Minibinder swaps against chloramphenicol phosphotransferase

The target is chloramphenicol phosphotransferase from Bacillota.

Target sequence: MKEQVILLNGPSSSGKSTLAKALQNLINTEAHKRCIVVSIDDFMKLSQTETIYEDDVFEISGDMCAKALELLEAGFDIIIDHVITSERIFNQLVGSLSSFSLRKVRITCPLDILKRRELKRGDRCVGSAEASAEYLFPKEGYDLVVDTGGQSPEENARLIFTSFFD

Starting binder: MSEEEEKKYLKILAEKGWAFVFSIISGSPASLPAPQSEAGKEKQLKVLEEIIKLVEENPLVKKALEKRYGKDVLKMIKRMAELVKEALA

Structure prediction before any mutation:
Amino acid sequence: MKEQVILLNGPSSSGKSTLAKALQNLINTEAHKRCIVVSIDDFMKLSQTETIYEDDVFEISGDMCAKALELLEAGFDIIIDHVITSERIFNQLVGSLSSFSLRKVRITCPLDILKRRELKRGDRCVGSAEASAEYLFPKEGYDLVVDTGGQSPEENARLIFTSFFD
Amino acid sequence: MSEEEEKKYLKILAEKGWAFVFSIISGSPASLPAPQSEAGKEKQLKVLEEIIKLVEENPLVKKALEKRYGKDVLKMIKRMAELVKEALA
Repeated sequence: MKEQVILLNGPSSSGKSTLAKALQNLINTEAHKRCIVVSIDDFMKLSQTETIYEDDVFEISGDMCAKALELLEAGFDIIIDHVITSERIFNQLVGSLSSFSLRKVRITCPLDILKRRELKRGDRCVGSAEASAEYLFPKEGYDLVVDTGGQSPEENARLIFTSFFD
Repeated sequence: MSEEEEKKYLKILAEKGWAFVFSIISGSPASLPAPQSEAGKEKQLKVLEEIIKLVEENPLVKKALEKRYGKDVLKMIKRMAELVKEALA
């Protein structure tokens, strides 16, 4: 059985990318794995059209899942860094990766911190963090919930690591 | 409402900039340069206000949007517009 797919699902500006890098480093150094971060943001920059709404995001997420599957079949473990805001996109991800063990982590962050981080980073529209937090899917069924407002990326990475690699 | 009718009304929304609004909901990188500049926020607010007007004036467009994105979607779009206005002040 292949070891791990770890989904980090959380709103825009929740610090997922920083957490993903910290977790990747911890897994590779302490569990001696070949773990790769696959981020939806790297795929979201592609569009053949100005989008056809959720269908375009669905196709982009599908391309991400195809790359993740390719890496898993090559013997890598993966961390998926995503902002899933529809049931259809979530079901596609779970279905695409069904041959591998999937662990789901919900990333939470207090709204005031999300809003401050969004303003500081500057590369997202105002309100994206609040909207993505409201529309994050699923609402339940995560293997772990971690908060980035009260703990450092390293502390949260340790929590995830001890929960899944013990 | 049939799937064909839903697609018709969602296409009207797209012509008014819904793809941009949806990119915000999805947490996507903004498609415009410097999205938090004064000009970027003004463009965002203009699109949000045009979408709000379209949805409020057209019950079938509103119904299609709510079927796809939930009955609170107009409230969220208005909230996004409020946030942009606060950021411009």

All structures and outcomes here are computed predictions, not assay measurements.

Trial 1. Binder swaps I25->L and K41->R. I25 rests against target A131 and Y135, and K41 against target V126. Should these swaps be adopted, the target is predicted to be held far more weakly than by the starting design, which remains the incumbent. No reliable pose emerges. Both swaps preserve chemical character, so side-chain shape probably matters at one or both sites.

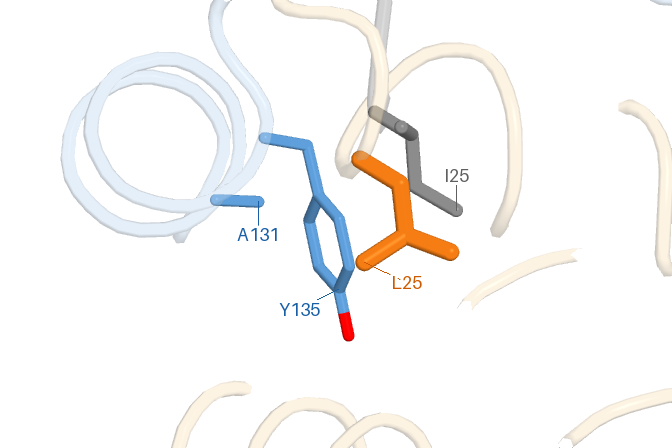
Binder swap I25->L beside target A131 and Y135, with the old side chain gray, the new one orange and target residues blue. In every panel, a dashed line is a polar contact in that particular model; some don't hold up in repeat predictions, and the text doesn't count them.

Trial 2. F22->K and Q44->R. Binder F22 touches target E54 and V57, while Q44 meets target C125 and hydrogen-bonds to the V126 backbone. Regarding the target, this variant is a far worse predicted binder than the incumbent. Its placement is uncertain. Lysine could in principle pair with E54, but may be a poor substitute for a ring against nonpolar V57.

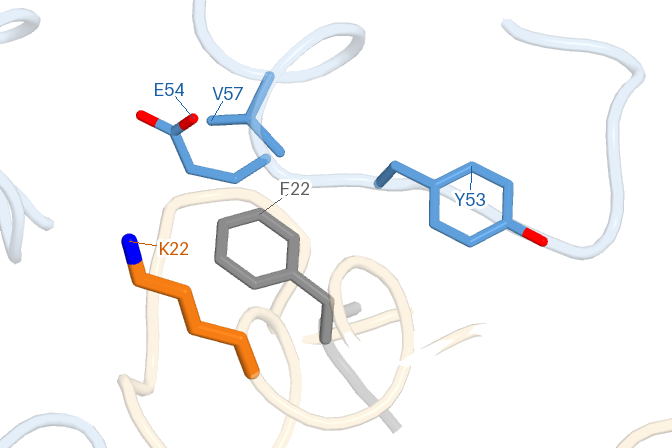
Binder swap F22->K with target Y53, E54 and V57.

Trial 3. I24->A and R68->K. Binder I24 lies against target C125 and S128, with a backbone hydrogen bond to the latter. R68 forms a salt bridge with target E54, near target R88. Predicted outcome: the pair greatly destabilizes the complex. There is no dependable pose to inspect, though removing most of isoleucine's nonpolar surface is a plausible cause.

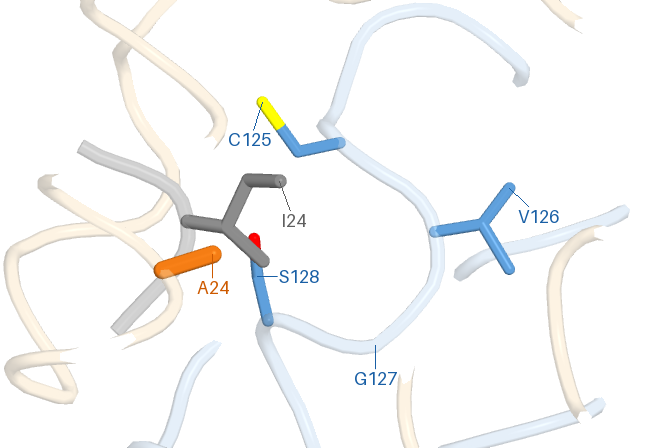
Binder swap I24->A with target C125, V126, G127 and S128.

Trial 4. L10->F and P29->I. Binder L10, in helix 1, has no lasting target contact, and loop residue P29 sits against target M44 and R124. Re: these swaps, the modelled binder holds the target much more loosely and cannot be placed with confidence. Proline restricts the backbone, so its removal may let the loop lose its shape.

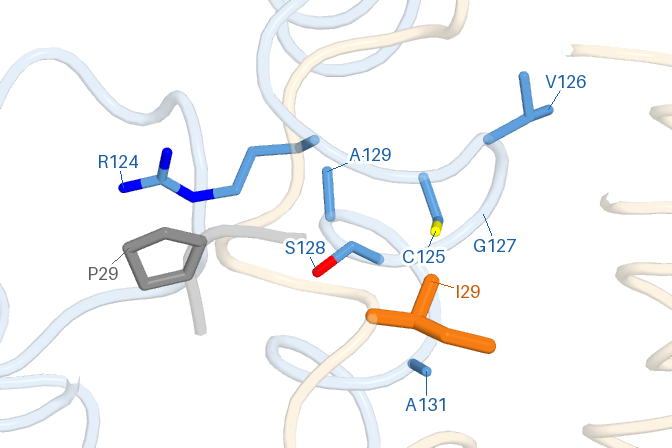
Binder swap P29->I, overlaid on the earlier design's pose, near target R124 through A129 and A131.

Trial 5. I24->V and G27->S. Binder I24 contacts target C125 and S128, and the G27 backbone hydrogen-bonds to target R124. The variant's computed grip on the target loosens sharply, leaving no trustworthy pose. Valine may fall short of the surface, or serine may disfavor a turn that glycine makes easily.

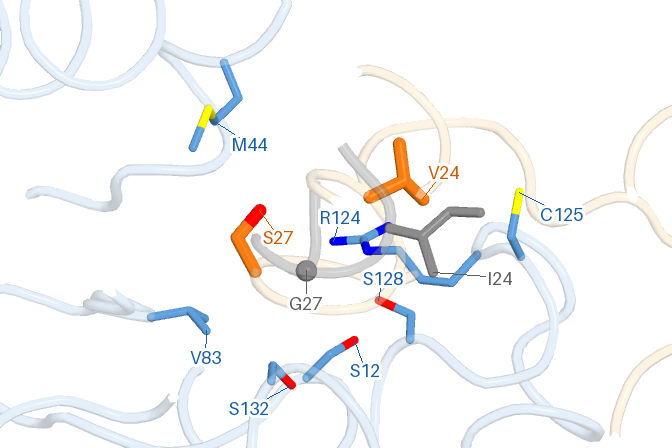
Binder swaps G27->S and I24->V, overlaid on the earlier design's pose, with target residues including M44, R124, C125 and S128.

Trial 6. L10->Q and P35->Q. Binder L10 makes no regular contact, whereas P35 lies along target loop residues D123, R124 and C125. The variant is expected to show much weaker binding than the incumbent. Its docking is unresolved. Losing the proline may relax the binder loop, while a polar residue at 10 could disturb the binder's own fold.

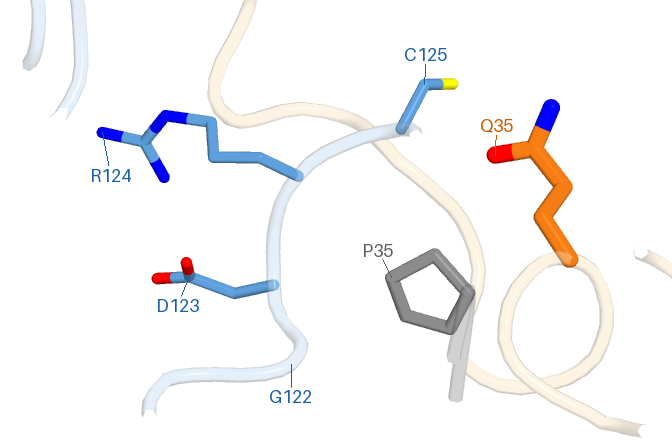
Binder swap P35->Q with target G122, D123, R124 and C125.

Trial 7. S28->L and A30->P. In the binder loop, S28 touches target M44, and A30 shares a backbone-to-backbone hydrogen bond with target D123. Should these swaps be adopted, the target is predicted to be held more tightly, and the variant becomes the incumbent. L28 reaches target I40, M44, V57 and V83. P30 trades the hydrogen bond for packing against target R124 and C125, and binder P29 picks up target D41. Leucine probably fills a hydrophobic patch while proline stiffens the loop, though their contributions cannot be separated.

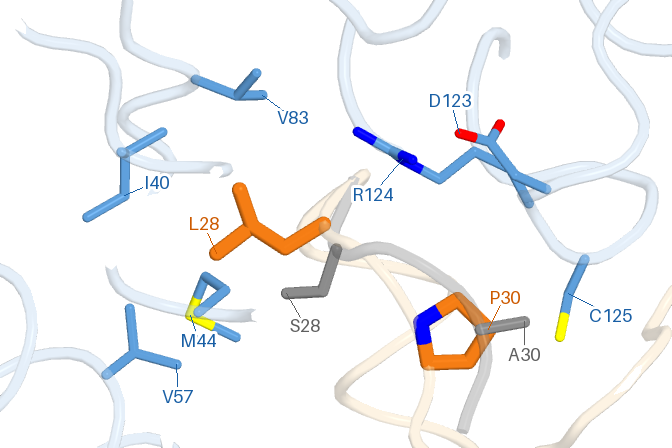
Binder swaps S28->L and A30->P with target I40, M44, V57, V83 and D123 through C125.

Trial 8. L32->S and Q36->R. Binder L32 has no consistent partner, while Q36 touches target G122 and hydrogen-bonds to the R124 backbone. Regarding the target, the variant is modelled as a far worse binder than the incumbent. S32 meets target E50, and R36 touches G122 and R124 but moves its hydrogen bond to the G122 backbone. Binder P30 and P35 both lose target R124, and P35 also loses D123, suggesting that the binder loop is unseated.

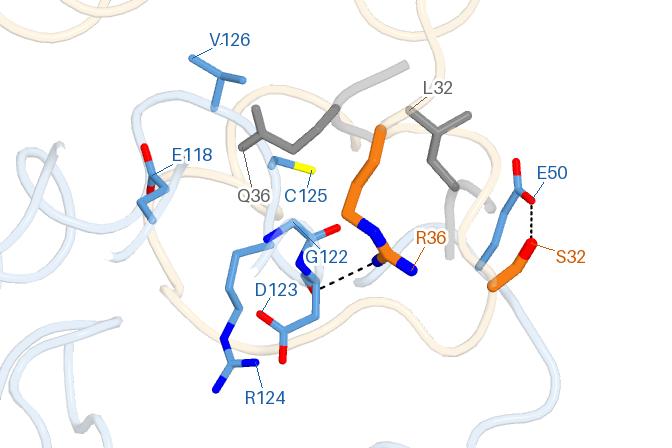
Binder swaps Q36->R and L32->S with target E50, E118 and G122 through V126.

Trial 9. F22->Y and A34->K. Binder F22 rests on target Y53, E54 and V57, and A34 has no sustained contact. Computed outcome: the pair stabilizes the complex, and both swaps are carried forward. Y22 keeps the same neighbors, K34 finds no steady partner, and binder Q36 gains packing against target L119. A hydroxyl may suit the partly polar surroundings of position 22, but the contacts do not clearly explain the gain.

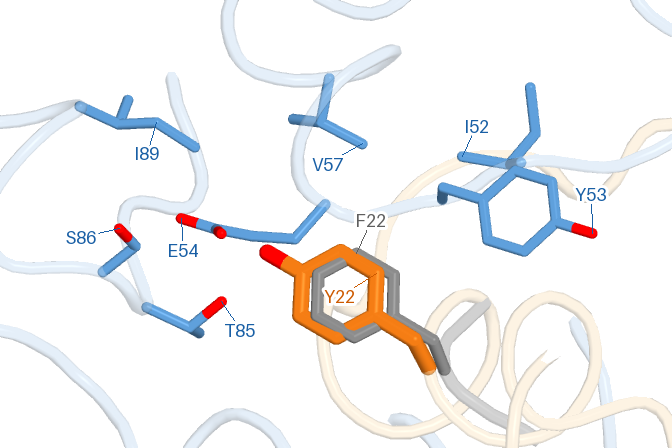
Binder swap F22->Y with target residues including Y53, E54, V57 and T85.

Trial 10. L32->M and V73->I. Binder L32 lacks a stable contact, and V73, in helix 5, only grazes target Y135. Re: this pair, predicted binding is about the same as for the incumbent, which stays. M32 brushes target C125, I73 still grazes Y135, and binder Q44 loses its hydrogen bond to the target V126 backbone. These peripheral sites seem to tolerate similar nonpolar residues.

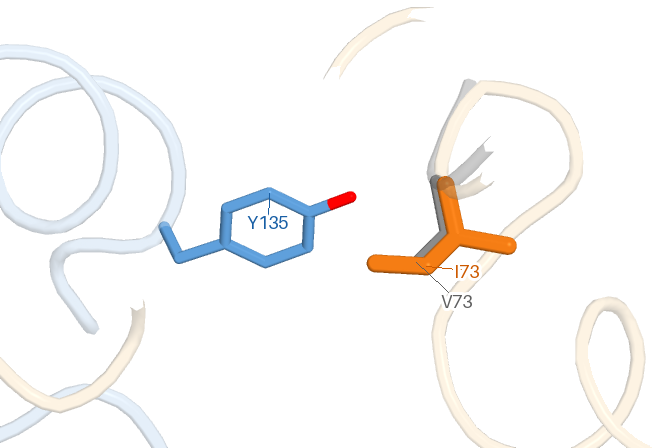
Binder swap V73->I with target Y135.

Trial 11. I25->V and A87->Q. Binder I25 leans on target Y135, and A87 on target V126. The variant's modelled grip on the target loosens. V25 touches target A131 instead of Y135, while Q87 keeps V126. Binder M80 gains target G127, but I24 loses packing against target S128 and Q36 loses its hydrogen bond to the target E118 backbone. Valine may be too short to reach Y135, and the bulkier glutamine may shift the fit.

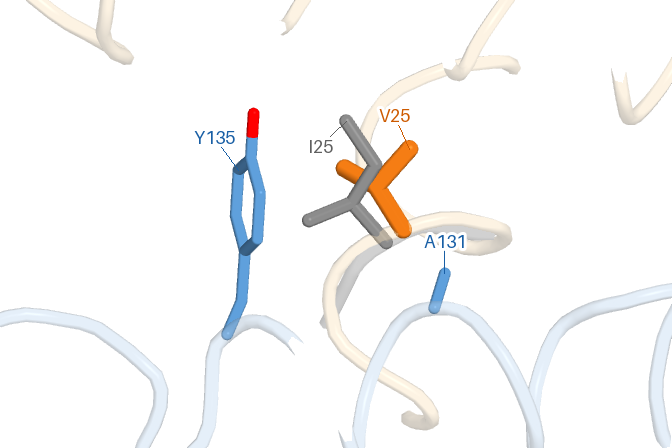
Binder swap I25->V with target A131 and Y135.

Trial 12. A14->F and I24->L. Binder A14 touches target Y53, and I24 spans target C125, G127 and S128. This variant is expected to bind more weakly than the incumbent. F14 retains Y53, while L24 keeps its backbone hydrogen bond to S128 but packs only against C125. Binder Y69 also loses its backbone hydrogen bond to target Y135. Together with the alanine and valine variants, this suggests that position 24 needs both isoleucine's size and its branching.

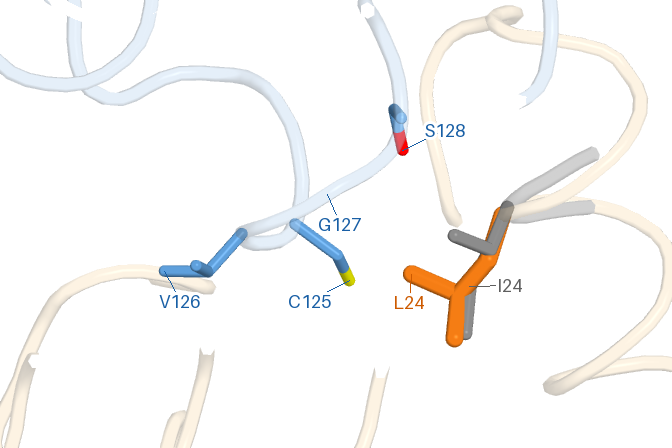
Binder swap I24->L with target C125, V126, G127 and S128.

Trial 13. F20->M and M76->R. Binder F20 has no persistent contact in the incumbent, and M76 lies against target A131, E134 and Y135. Should these swaps be adopted, the target is predicted to be held far more tightly, so both enter the incumbent. M20 finds no steady partner, while R76 packs against E134 and Y135 and forms a salt bridge with E134. Binder Y69 gains a hydrogen bond to target E54 and packing against Y135, although binder A14, I24 and Q44 each give up a contact. Arginine plausibly helps by adding a complementary charge to a long side chain, but an indirect effect of M20 remains possible.

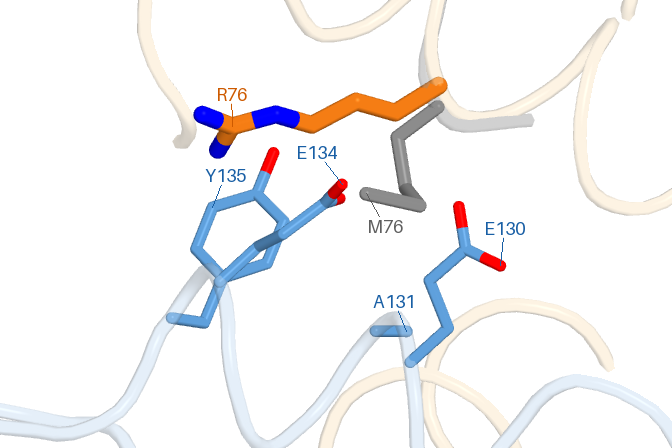
Binder swap M76->R with target E130, A131, E134 and Y135.

Trial 14. S26->D and A87->G. Binder S26 lightly contacts target V83, T85 and S132, and A87 rests on target V126. Regarding the target, the variant is a much poorer predicted binder than the incumbent, with no credible pose. Aspartate may bury an unpaired charge, while glycine removes a packing methyl group and could weaken helix 5.

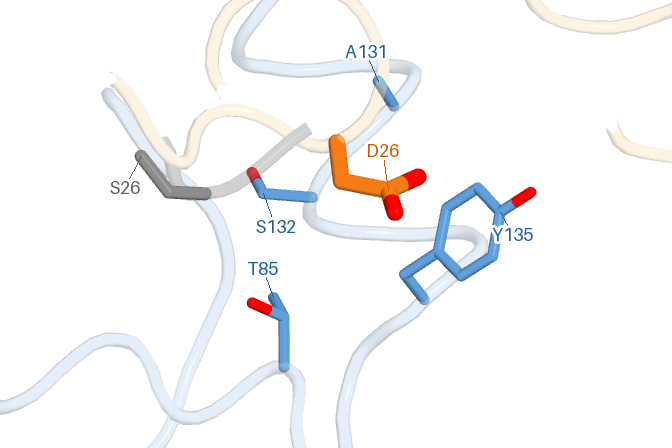
Binder swap S26->D, overlaid on the earlier design's pose, with target T85, A131, S132 and Y135.

Trial 15. R68->L and R76->V. Binder R68 and R76 form salt bridges with target E54 and E134, respectively. Predicted outcome: the pair destabilizes the complex. L68 makes no lasting contact, and V76 keeps only target Y135. Binder Y69 loses its hydrogen bond to E54. New contacts from binder A14 to target Y53 and from G27 to target S12 apparently cannot make up for the missing charge pairs.

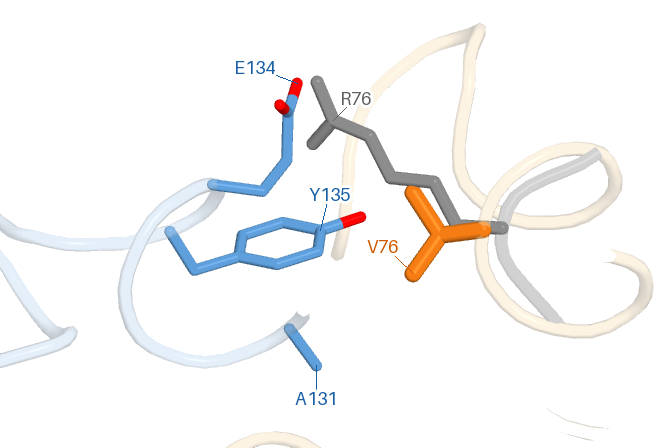
Binder swap R76->V with target A131, E134 and Y135.

Trial 16. S23->Y and I25->F. Binder S23 skims target I52, C125 and S128, and I25 contacts target Y135. Re: these swaps, the binder is computed to hold the target far more loosely. Y23 settles against I52 and F25 against Y135, and binder R76 and M80 gain contacts. However, binder A19 leaves target Y53, and S31 loses its packing and hydrogen bond with target E50. The added rings may wedge helix 2 out of position.

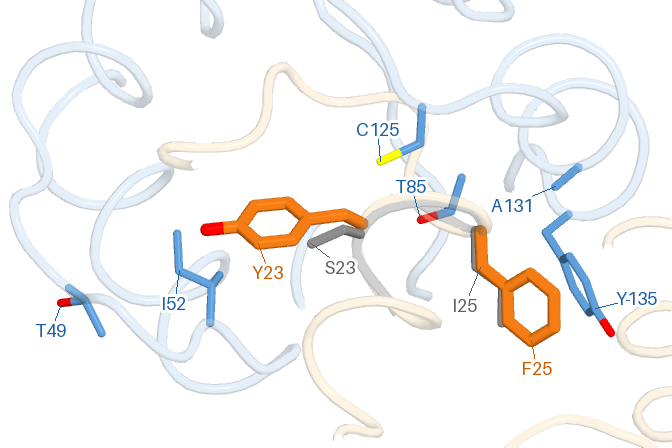
Binder swaps I25->F and S23->Y with target residues including I52, C125, A131 and Y135.

Trial 17. L28->E and P30->F. Binder L28 sits among target I40, M44, V57 and V83, and P30 against target R124 and C125. The variant's predicted grip loosens greatly, and its position on the target is unclear. A carboxylate in that hydrophobic patch is probably costly, and phenylalanine adds bulk while removing proline's restraint.

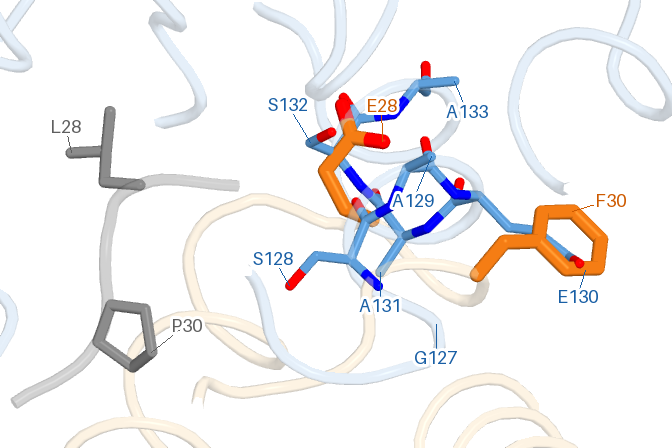
Binder swaps L28->E and P30->F, overlaid on the earlier design's pose, with target G127 through A133.

Trial 18. Y22->K and P29->D. Binder Y22 contacts target Y53, E54 and V57, and P29 contacts target D41, M44 and R124. The variant is expected to show far weaker binding than the incumbent, and it yields no reliable pose. As in trials 2 and 4, losing the aromatic ring or the proline may be responsible. Aspartate could also repel target D41.

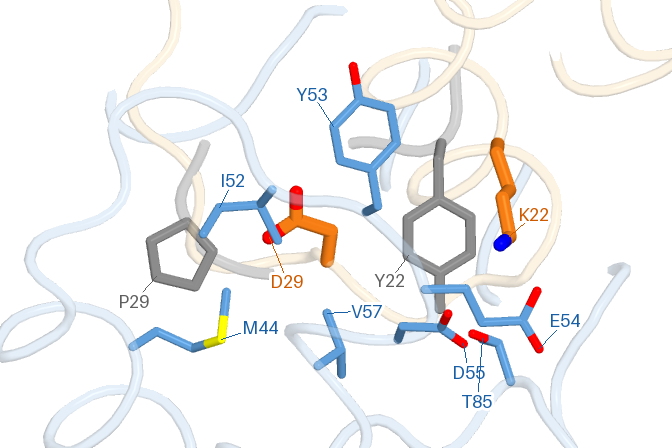
Binder swaps P29->D and Y22->K, overlaid on the earlier design's pose, with target residues including M44, Y53, E54 and V57.

The best design overall comes from trial 13 and carries F20->M, F22->Y, S28->L, A30->P, A34->K and M76->R. Its interface is confidently modelled, and it is predicted to bind far better than the starting design.

Final binder: MSEEEEKKYLKILAEKGWAMVYSIISGLPPSLPKPQSEAGKEKQLKVLEEIIKLVEENPLVKKALEKRYGKDVLKRIKRMAELVKEALA

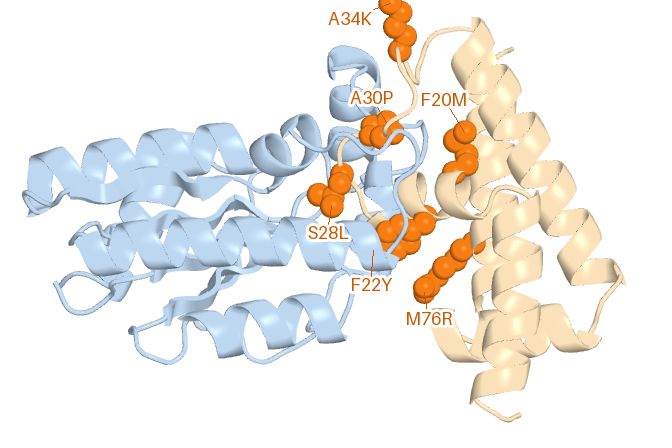
The final complex, with the target pale blue, the binder pale orange and side chains that differ from the start as orange spheres.

Because every swap comes paired with another, the preferences of single positions are inferences. The predictions favor a binder that closely follows the target loop from G122 to G127. Binder I24, G27, P29, P30, P35 and Q36 supply that fit through branched packing, a restrained loop and hydrogen bonds involving the backbone, while K41, V84 and A87 gather around target V126. The predictions also favor a nonpolar leucine at binder 28 for target I40, M44, V57 and V83, an aromatic ring at 22 against target Y53, E54 and V57, and isoleucine at 25 against target Y135. Around this core, binder R68, R76 and R79 pair with target E54, E134 and E130, respectively, and binder Y69 links E54 and Y135.

The predictions disfavor charges at binder 22, 26, 28 and 29, removal of the loop prolines, and replacement of the arginines at 68 and 76. They also argue against arginine at 36, added rings at 23 and 25, and even conservative changes to I24 and I25. Similar nonpolar residues at the peripheral positions 32 and 73 appear to make little difference.